# Side-chain swaps in a nanobody against a STAS/SEC14 domain protein

An aspartate sits on one of the target's helices, in a stretch where charged side chains alternate with leucine, valine and methionine. The target is a STAS/SEC14 domain-containing protein from Alphaproteobacteria, possibly a single domain of it, and the binder is a nanobody of 113 residues.

Target sequence: MPIHFTIDHKARYVEAKFDGHLVLKDIEDFCDAVVGQNGLSYRKLIDGRTAYGTYNDADVMALGARLSAYETYGPRGALALVPAPEFSLELVDRLMNLGKGGRPAKGFLSIDAARKWLAEQPEA

Starting nanobody: QVQLQESGGGLVQPGGSLRLSCAASGTIFSMNSMGWYRQAPGKERELVASIGSRGLILYAESVEGRFTISRDNVKNTLYLQMNSLKPEDTAMYYCRDYETKSWGQGTQVTVSS

Predicted complex (target, then binder):
Amino acid sequence: MPIHFTIDHKARYVEAKFDGHLVLKDIEDFCDAVVGQNGLSYRKLIDGRTAYGTYNDADVMALGARLSAYETYGPRGALALVPAPEFSLELVDRLMNLGKGGRPAKGFLSIDAARKWLAEQPEA
Amino acid sequence: QVQLQESGGGLVQPGGSLRLSCAASGTIFSMNSMGWYRQAPGKERELVASIGSRGLILYAESVEGRFTISRDNVKNTLYLQMNSLKPEDTAMYYCRDYETKSWGQGTQVTVSS
Repeated sequence: MPIHFTIDHKARYVEAKFDGHLVLKDIEDFCDAVVGQNGLSYRKLIDGRTAYGTYNDADVMALGARLSAYETYGPRGALALVPAPEFSLELVDRLMNLGKGGRPAKGFLSIDAARKWLAEQPEA
Repeated sequence: QVQLQESGGGLVQPGGSLRLSCAASGTIFSMNSMGWYRQAPGKERELVASIGSRGLILYAESVEGRFTISRDNVKNTLYLQMNSLKPEDTAMYYCRDYETKSWGQGTQVTVSS
């Protein structure tokens, strides 16, 4: 399973590690699991530094539609993404623009910077 | 053939500024994600800053707040404005086009203490 995550309900925080080859279903399953565990409004850190995958336009649009549908469930917490710099830059650019949805969302090259920024964001 | 030509490097005192340029030819510049890398002697090449075709910007933590990446899609040119330069910024700086996987020849930045 290329995605491992923890949900800290006390801190209202989700931390995920995306590792290896990802397909759209992996990302969708992760998003659904977070929503199903009442983490939609939590701050989220996604460590994608060792992740890779190939997604066509239809895949990206399908993910965008799913993320938009989550907005009807309630506000989404801030998102920090630490991508793999060489392999996912264009995909990350597309996903960040589609997944923003009125929440703070920002990319980082270090985990420490991502955590610091997340701590500064308002709770959803 | 795709060509990337860096310019704007040089010798500068600590605290100084330089603006690097990377002129691109033979590609559809506005559709490409681009980046600046640097390599100091004896070290591995490292990402300094990147800019996506839709405007996502990423900086290495060591340069955030001091360096600014930008692009001019009319001139097909990528820029790196480097302010508050430090001796540890001394390196050969390279432009990269992620879509074509092309590199420029590099431009030397030397910050003398």

All structures and changes in binding here come from a computer's predictions, not from measurement. Residues are numbered sequentially along each chain, without an antibody numbering scheme. Every swap is made in the binder, and each mutant is built on and compared with the reference, the best design so far. The first reference is the starting nanobody, which the prediction cannot place reliably on the target.

## S53→K + R54→N + L58→I

These CDR2 swaps add a positive charge at 53, remove one at 54 and move the side-chain branch at 58 toward the backbone. None of the old residues has a known target partner. In this mutant, the predicted interaction is weakened. Its position remains uncertain, and the three effects cannot be separated.

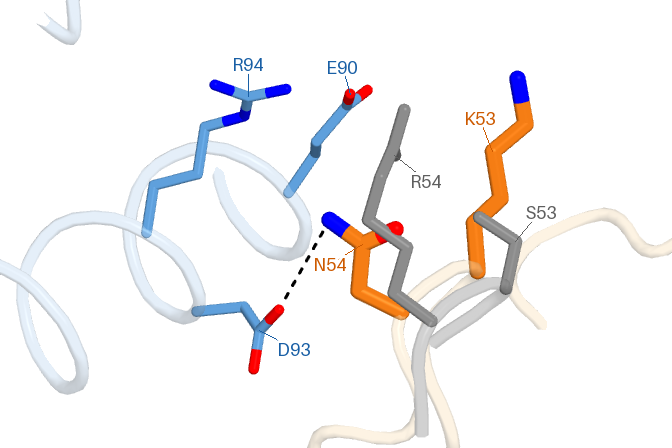
R54→N and S53→K near target E90, D93 and R94, with the old binder overlaid on the new pose; old side chains are gray, new ones orange and target residues blue. These views use one predicted model apiece and draw its polar contacts as dashes; some don't hold up in repeat predictions, and the text doesn't count them.

## G52→T

Binder G52, in CDR2, has no side chain and no established contact. Threonine appears to compromise binding in the calculation. No dependable pose emerges, but a β-branched residue may restrict a backbone that glycine leaves free.

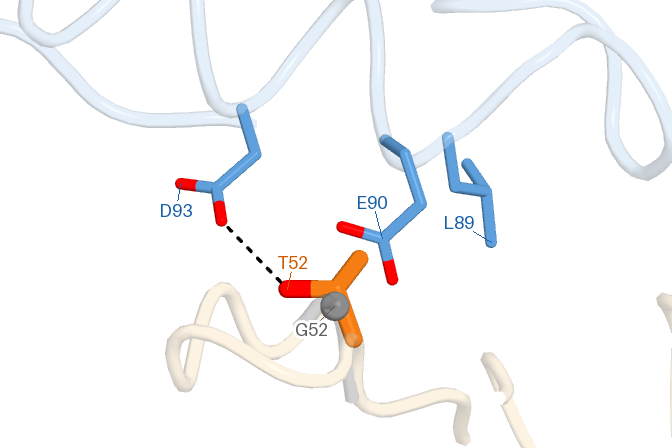
G52→T with target L89, E90 and D93.

## L56→K

Lysine puts a flexible, charged chain in place of a CDR2 leucine whose partners are unknown. Against the reference, the mutant is predicted to be a poorer binder. It also lacks a settled pose, so a preference for hydrophobic character here is only a conjecture.

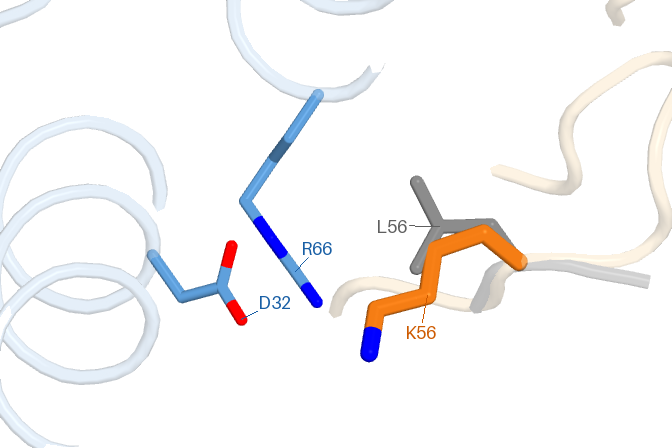
L56→K near target D32 and R66, with the old binder overlaid on the new pose.

## S53→N

Binder S53, with no assigned contact, exchanges its hydroxyl for a larger amide. Following the swap, the modelled complex shows impaired binding. There are no reliable contacts to inspect, though the position may have little room to spare.

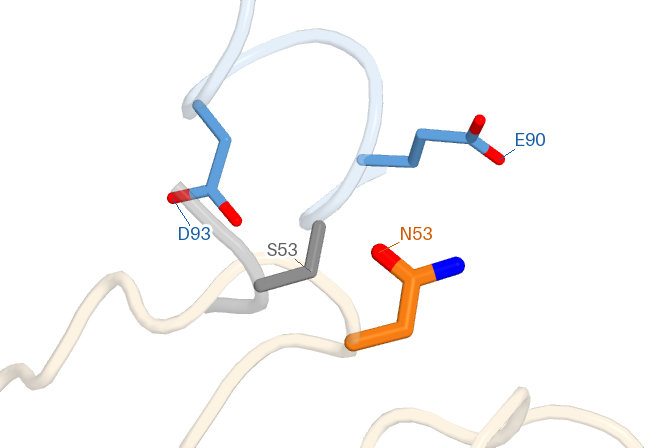
S53→N with target E90 and D93.

## G55→R + Y59→H + R96→I

CDR2 gains an arginine and trades a tyrosine for the smaller histidine, while CDR3 loses a positive charge. The old residues have no defined partners. With these swaps, the binder is expected to bind worse. The pose stays unresolved, and any of the three could be responsible.

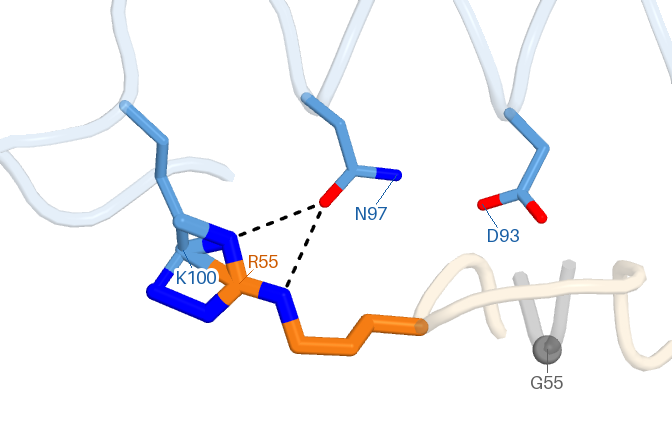
G55→R with target D93, N97 and K100.

## G52→E

The CDR2 glycine, still without a known contact, receives an acidic side chain. The computed interaction is weakened, and the binder finds no definite site. Since neutral threonine also scores below the reference in binding predictions, added bulk or lost flexibility is a simpler explanation than charge.

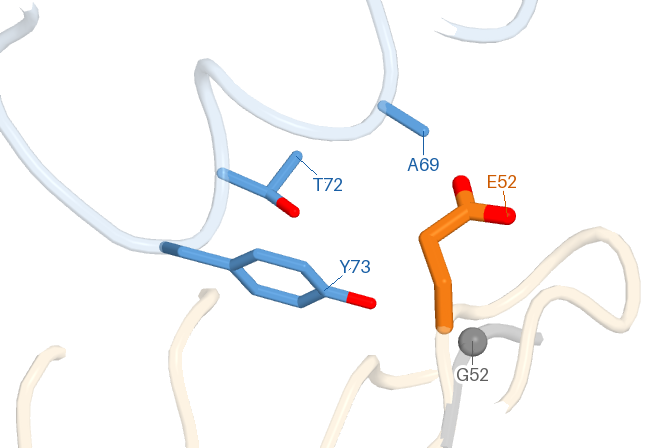
G52→E near target A69, T72 and Y73, with the old binder overlaid on the new pose.

## Y98→L

Leucine removes the aromatic ring and hydroxyl of Y98, a CDR3 residue with no identified partner. The prediction suggests that this compromises binding. Losing a broad, flat packing surface could be the cause, but no trustworthy pose confirms it.

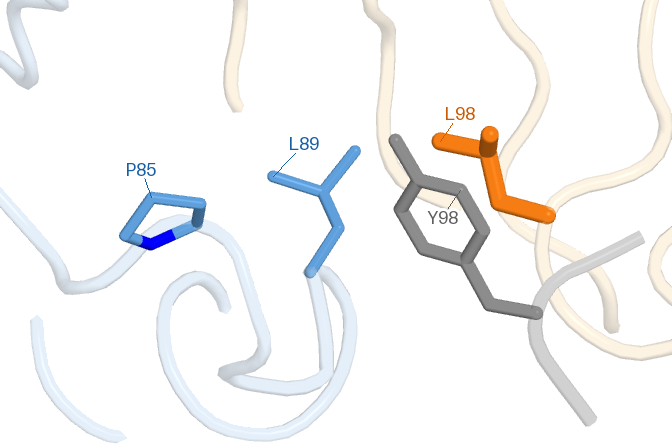
Y98→L with target P85 and L89.

## S33→L

In CDR1, a small polar residue with no established contact becomes larger and hydrophobic. The mutant is predicted to be a poorer binder than the reference. Its placement is uncertain, so contacts offer no explanation.

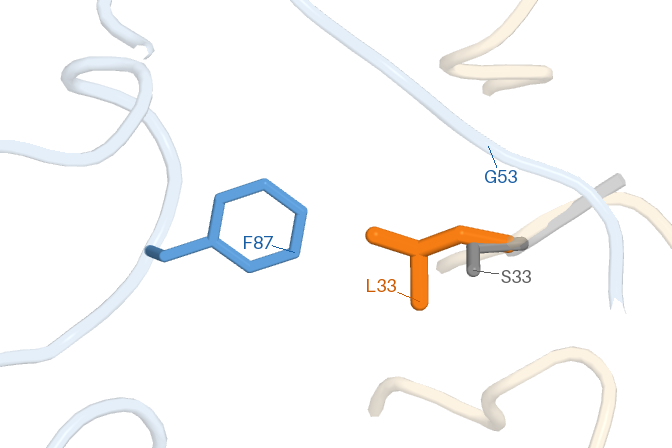
S33→L near target G53 and F87, with the old binder overlaid on the new pose.

## G52→Y + S53→N + Y98→F

Two neighboring CDR2 residues grow, and the CDR3 tyrosine loses its hydroxyl; none has a known partner. The modelled complex shows impaired binding and no clear pose. S53→N is unfavorable alone, so this result says little about either aromatic swap.

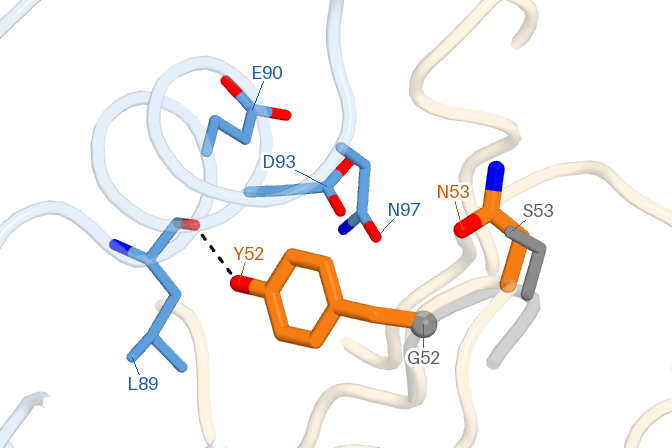
G52→Y and S53→N near target L89, E90, D93 and N97, with the old binder overlaid on the new pose.

## S53→I + E99→I

Isoleucine replaces both a CDR2 serine and a CDR3 glutamate, neither with defined contacts. The binder is expected to bind worse and remains without a firm site. The result fits limited room at 53, although the swap at 99 may contribute.

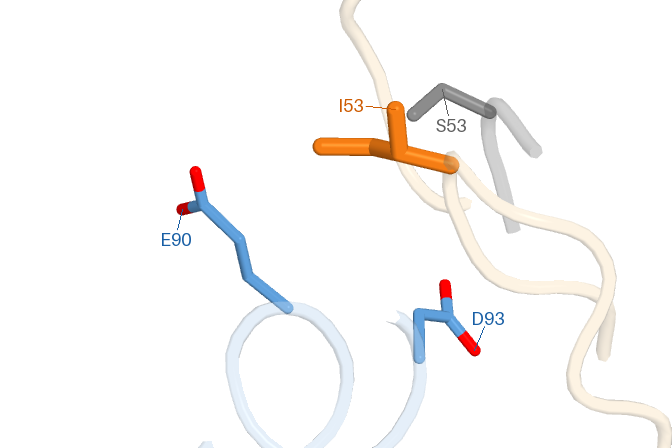
S53→I with target E90 and D93.

## I51→N + R96→S

A hydrophobic CDR2 residue becomes polar, and the CDR3 arginine shrinks to serine. Neither old residue has an assigned partner. The predicted interaction is weakened, with no reliable pose. Position 51 commonly faces a nanobody's core, so asparagine might disturb the loop's support, but its effect is not isolated.

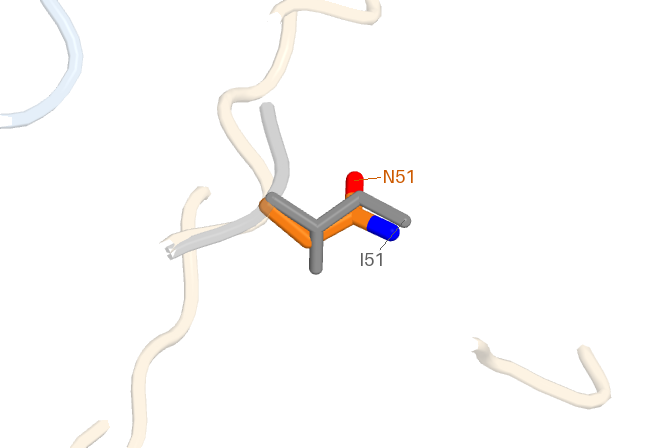
I51→N, with the old binder overlaid on the new pose and no target residue close enough to draw.

## G52→K + Y59→W

Both swaps enlarge CDR2 residues whose contacts are unknown, and one adds a positive charge. Together they appear to compromise computed binding. The pose is again indefinite; tryptophan may play a part, but the result agrees with the other replacements of G52.

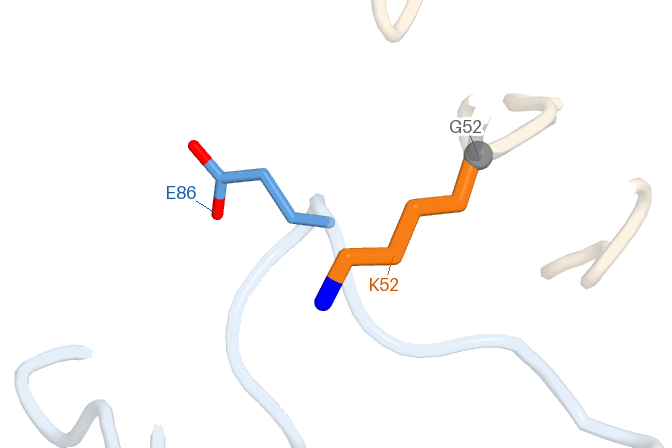
G52→K near target E86, with the old binder overlaid on the new pose.

## S50→E + S53→G

Of two CDR2 serines without known partners, one becomes acidic and the other loses its side chain. The mutant is predicted to be a poorer binder. With no secure pose, a misplaced charge at 50 and a looser backbone at 53 are both possible causes.

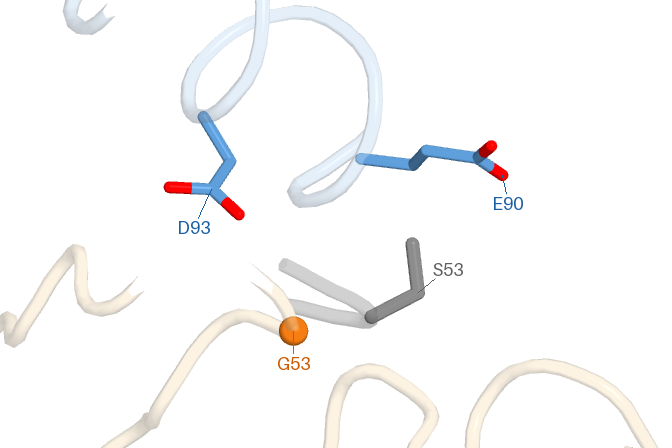
S53→G with target E90 and D93.

## S33→T

This CDR1 swap keeps the hydroxyl of a serine with no assigned contact and adds a methyl group. The modelled complex shows impaired binding, and its arrangement stays uncertain. Taken with S33→L, this suggests that the position prefers a small side chain.

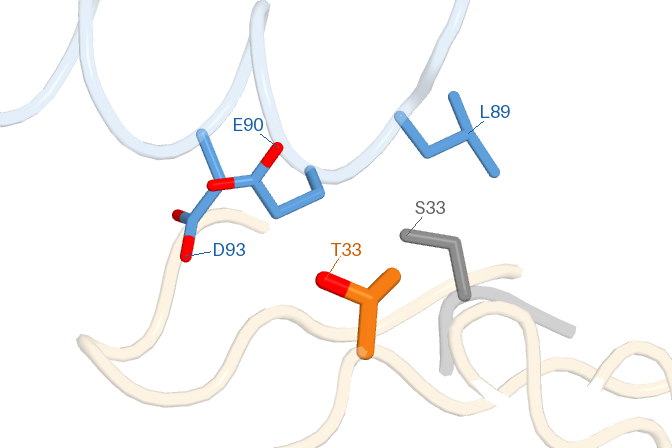
S33→T with target L89, E90 and D93.

## R54→L

A shorter, hydrophobic residue replaces the CDR2 arginine, which has no established partner. The binder is expected to bind far better, and this mutant becomes the reference.

It now takes a well-defined position on the target. Binder L54 lies against target D93, R94 and N97, and makes a backbone hydrogen bond to D93. Arginine may have been repelled by target R94, whereas leucine can rest on the carbon portions of these polar side chains. The earlier mutant containing R54→N also removes the charge without a gain, so nonpolar packing may matter too, though its other swaps cloud the comparison.

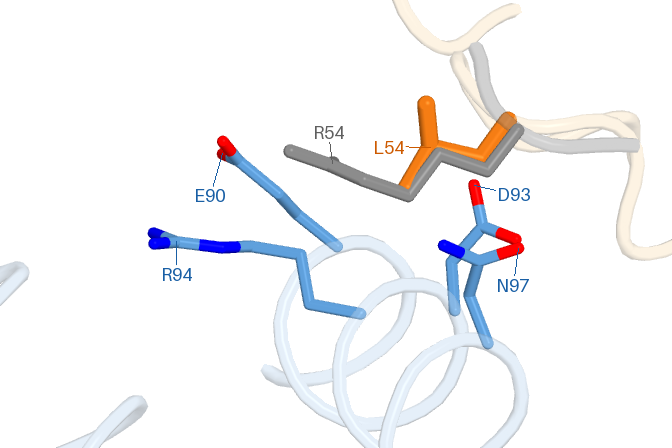
R54→L with target E90, D93, R94 and N97.

## G52→H + L58→T

In the new reference, binder G52 just grazes target L89 and D93. Binder L58 rests on a largely nonpolar patch formed by target P83, L89, G107, F108 and L109. With histidine and threonine in these CDR2 positions, the predicted interaction is greatly weakened.

The defined pose disappears. Histidine probably crowds the place where the loop approaches the helix, while the shorter, polar threonine would cover the patch less well. Either could account for the loss, and neither is kept.

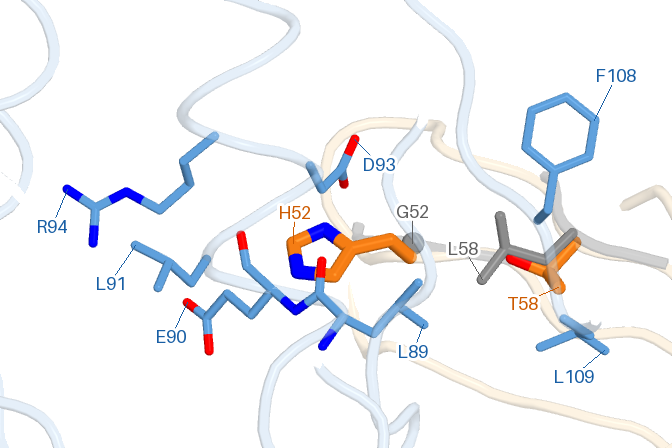
L58→T and G52→H overlaid on the reference pose, near target L89, E90, D93, F108 and L109.

## M31→R

Binder M31, in CDR1, makes no lasting contact with the target. Its replacement by arginine appears to be about neutral for predicted binding, and the reference stays as it is.

The new R31 only brushes target E90, while binder R96 loses its packing against target E86. A positive charge this peripheral seems to gain little from the nearby acid.

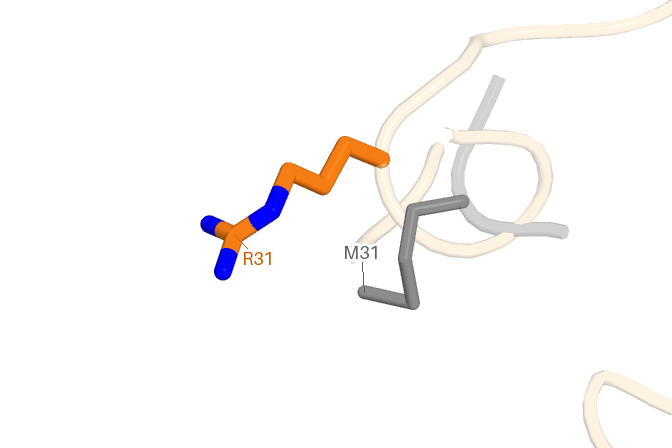
M31→R, with no target residue close enough to draw.

## S53→A + L56→F + E99→K

In CDR2, binder S53 and L56 both make backbone hydrogen bonds to target D93, and L56 also lies against target L89, V92 and D93. In CDR3, binder E99 sits close to the like-charged target E90. The triple mutant is predicted to be a better binder and becomes the reference.

Binder A53 and F56 retain the backbone bonds, and G55 adds its own to target D93. The phenylalanine keeps leucine's partners and extends to target M96 and G107, suggesting that the ring covers more nonpolar surface. Binder K99 has no persistent contact, so any benefit there probably comes from removing repulsion. Binder R96 loses its packing against target E86. The net gain belongs to the three swaps together.

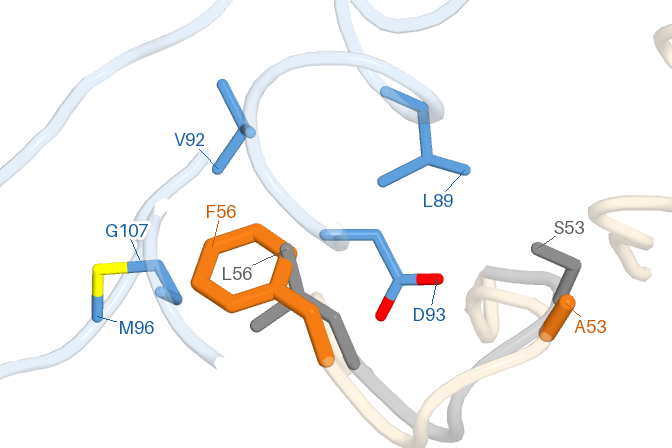
L56→F and S53→A with target L89, V92, D93, M96 and G107.

## S50→A + I57→T

These CDR2 residues lie at the margins of the interface: binder S50 lightly touches target L89, and I57 lightly touches target G107. Following the swaps, the modelled complex shows improved binding, and both are carried forward.

Binder A50 still only grazes target L89, and T57 has no regular partner. Elsewhere, binder Y98 gains packing against target P85. The local contacts do not explain the improvement, though a small shift in how the binder sits is possible.

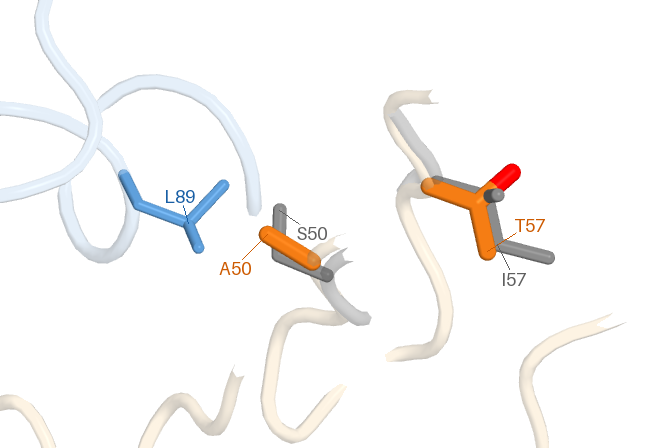
S50→A and I57→T with target L89.

## The resulting design

The best design overall carries S50→A + S53→A + R54→L + L56→F + I57→T + E99→K. It is predicted to bind far better than the starting nanobody, with a confidently modelled interface.

Final nanobody: QVQLQESGGGLVQPGGSLRLSCAASGTIFSMNSMGWYRQAPGKERELVAAIGALGFTLYAESVEGRFTISRDNVKNTLYLQMNSLKPEDTAMYYCRDYKTKSWGQGTQVTVSS

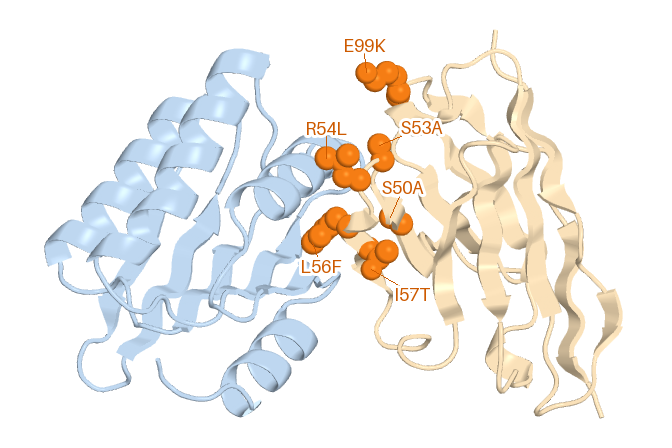
The whole final complex, with the target pale blue, the binder pale orange and the side chains that differ from the start as orange spheres.

## What the predictions favor

The modelled interface centers on target D93, which makes hydrogen bonds with the backbone of binder A53, L54, G55 and F56. The predictions favor a loop that can approach this aspartate closely, with glycine at 52 and a small residue, alanine or serine, at 53. Leucine at 54, beside target R94 and N97, is the only swap shown to help on its own.

Around this center, they favor hydrophobic and aromatic side chains. Binder F56 covers target L89, V92, M96 and G107, while L58 lies over target P83, P85 and G107 through L109. Binder Y98 meets target P85, E86 and L89, the small S33 fits against target L89, and framework L47 rests on target P85 and L109.

Opposite charges complete the interface, with salt bridges from binder R96 to target E86 and from framework E64 to target K106, although neither is tested in isolation. The predictions argue against any of the side chains tried at 52, larger residues at 33 or 53, lysine at 56 and arginine at 54. More tentatively, since the evidence comes from combined swaps, they disfavor a short polar residue at 58 and an acid at 99, near target E90.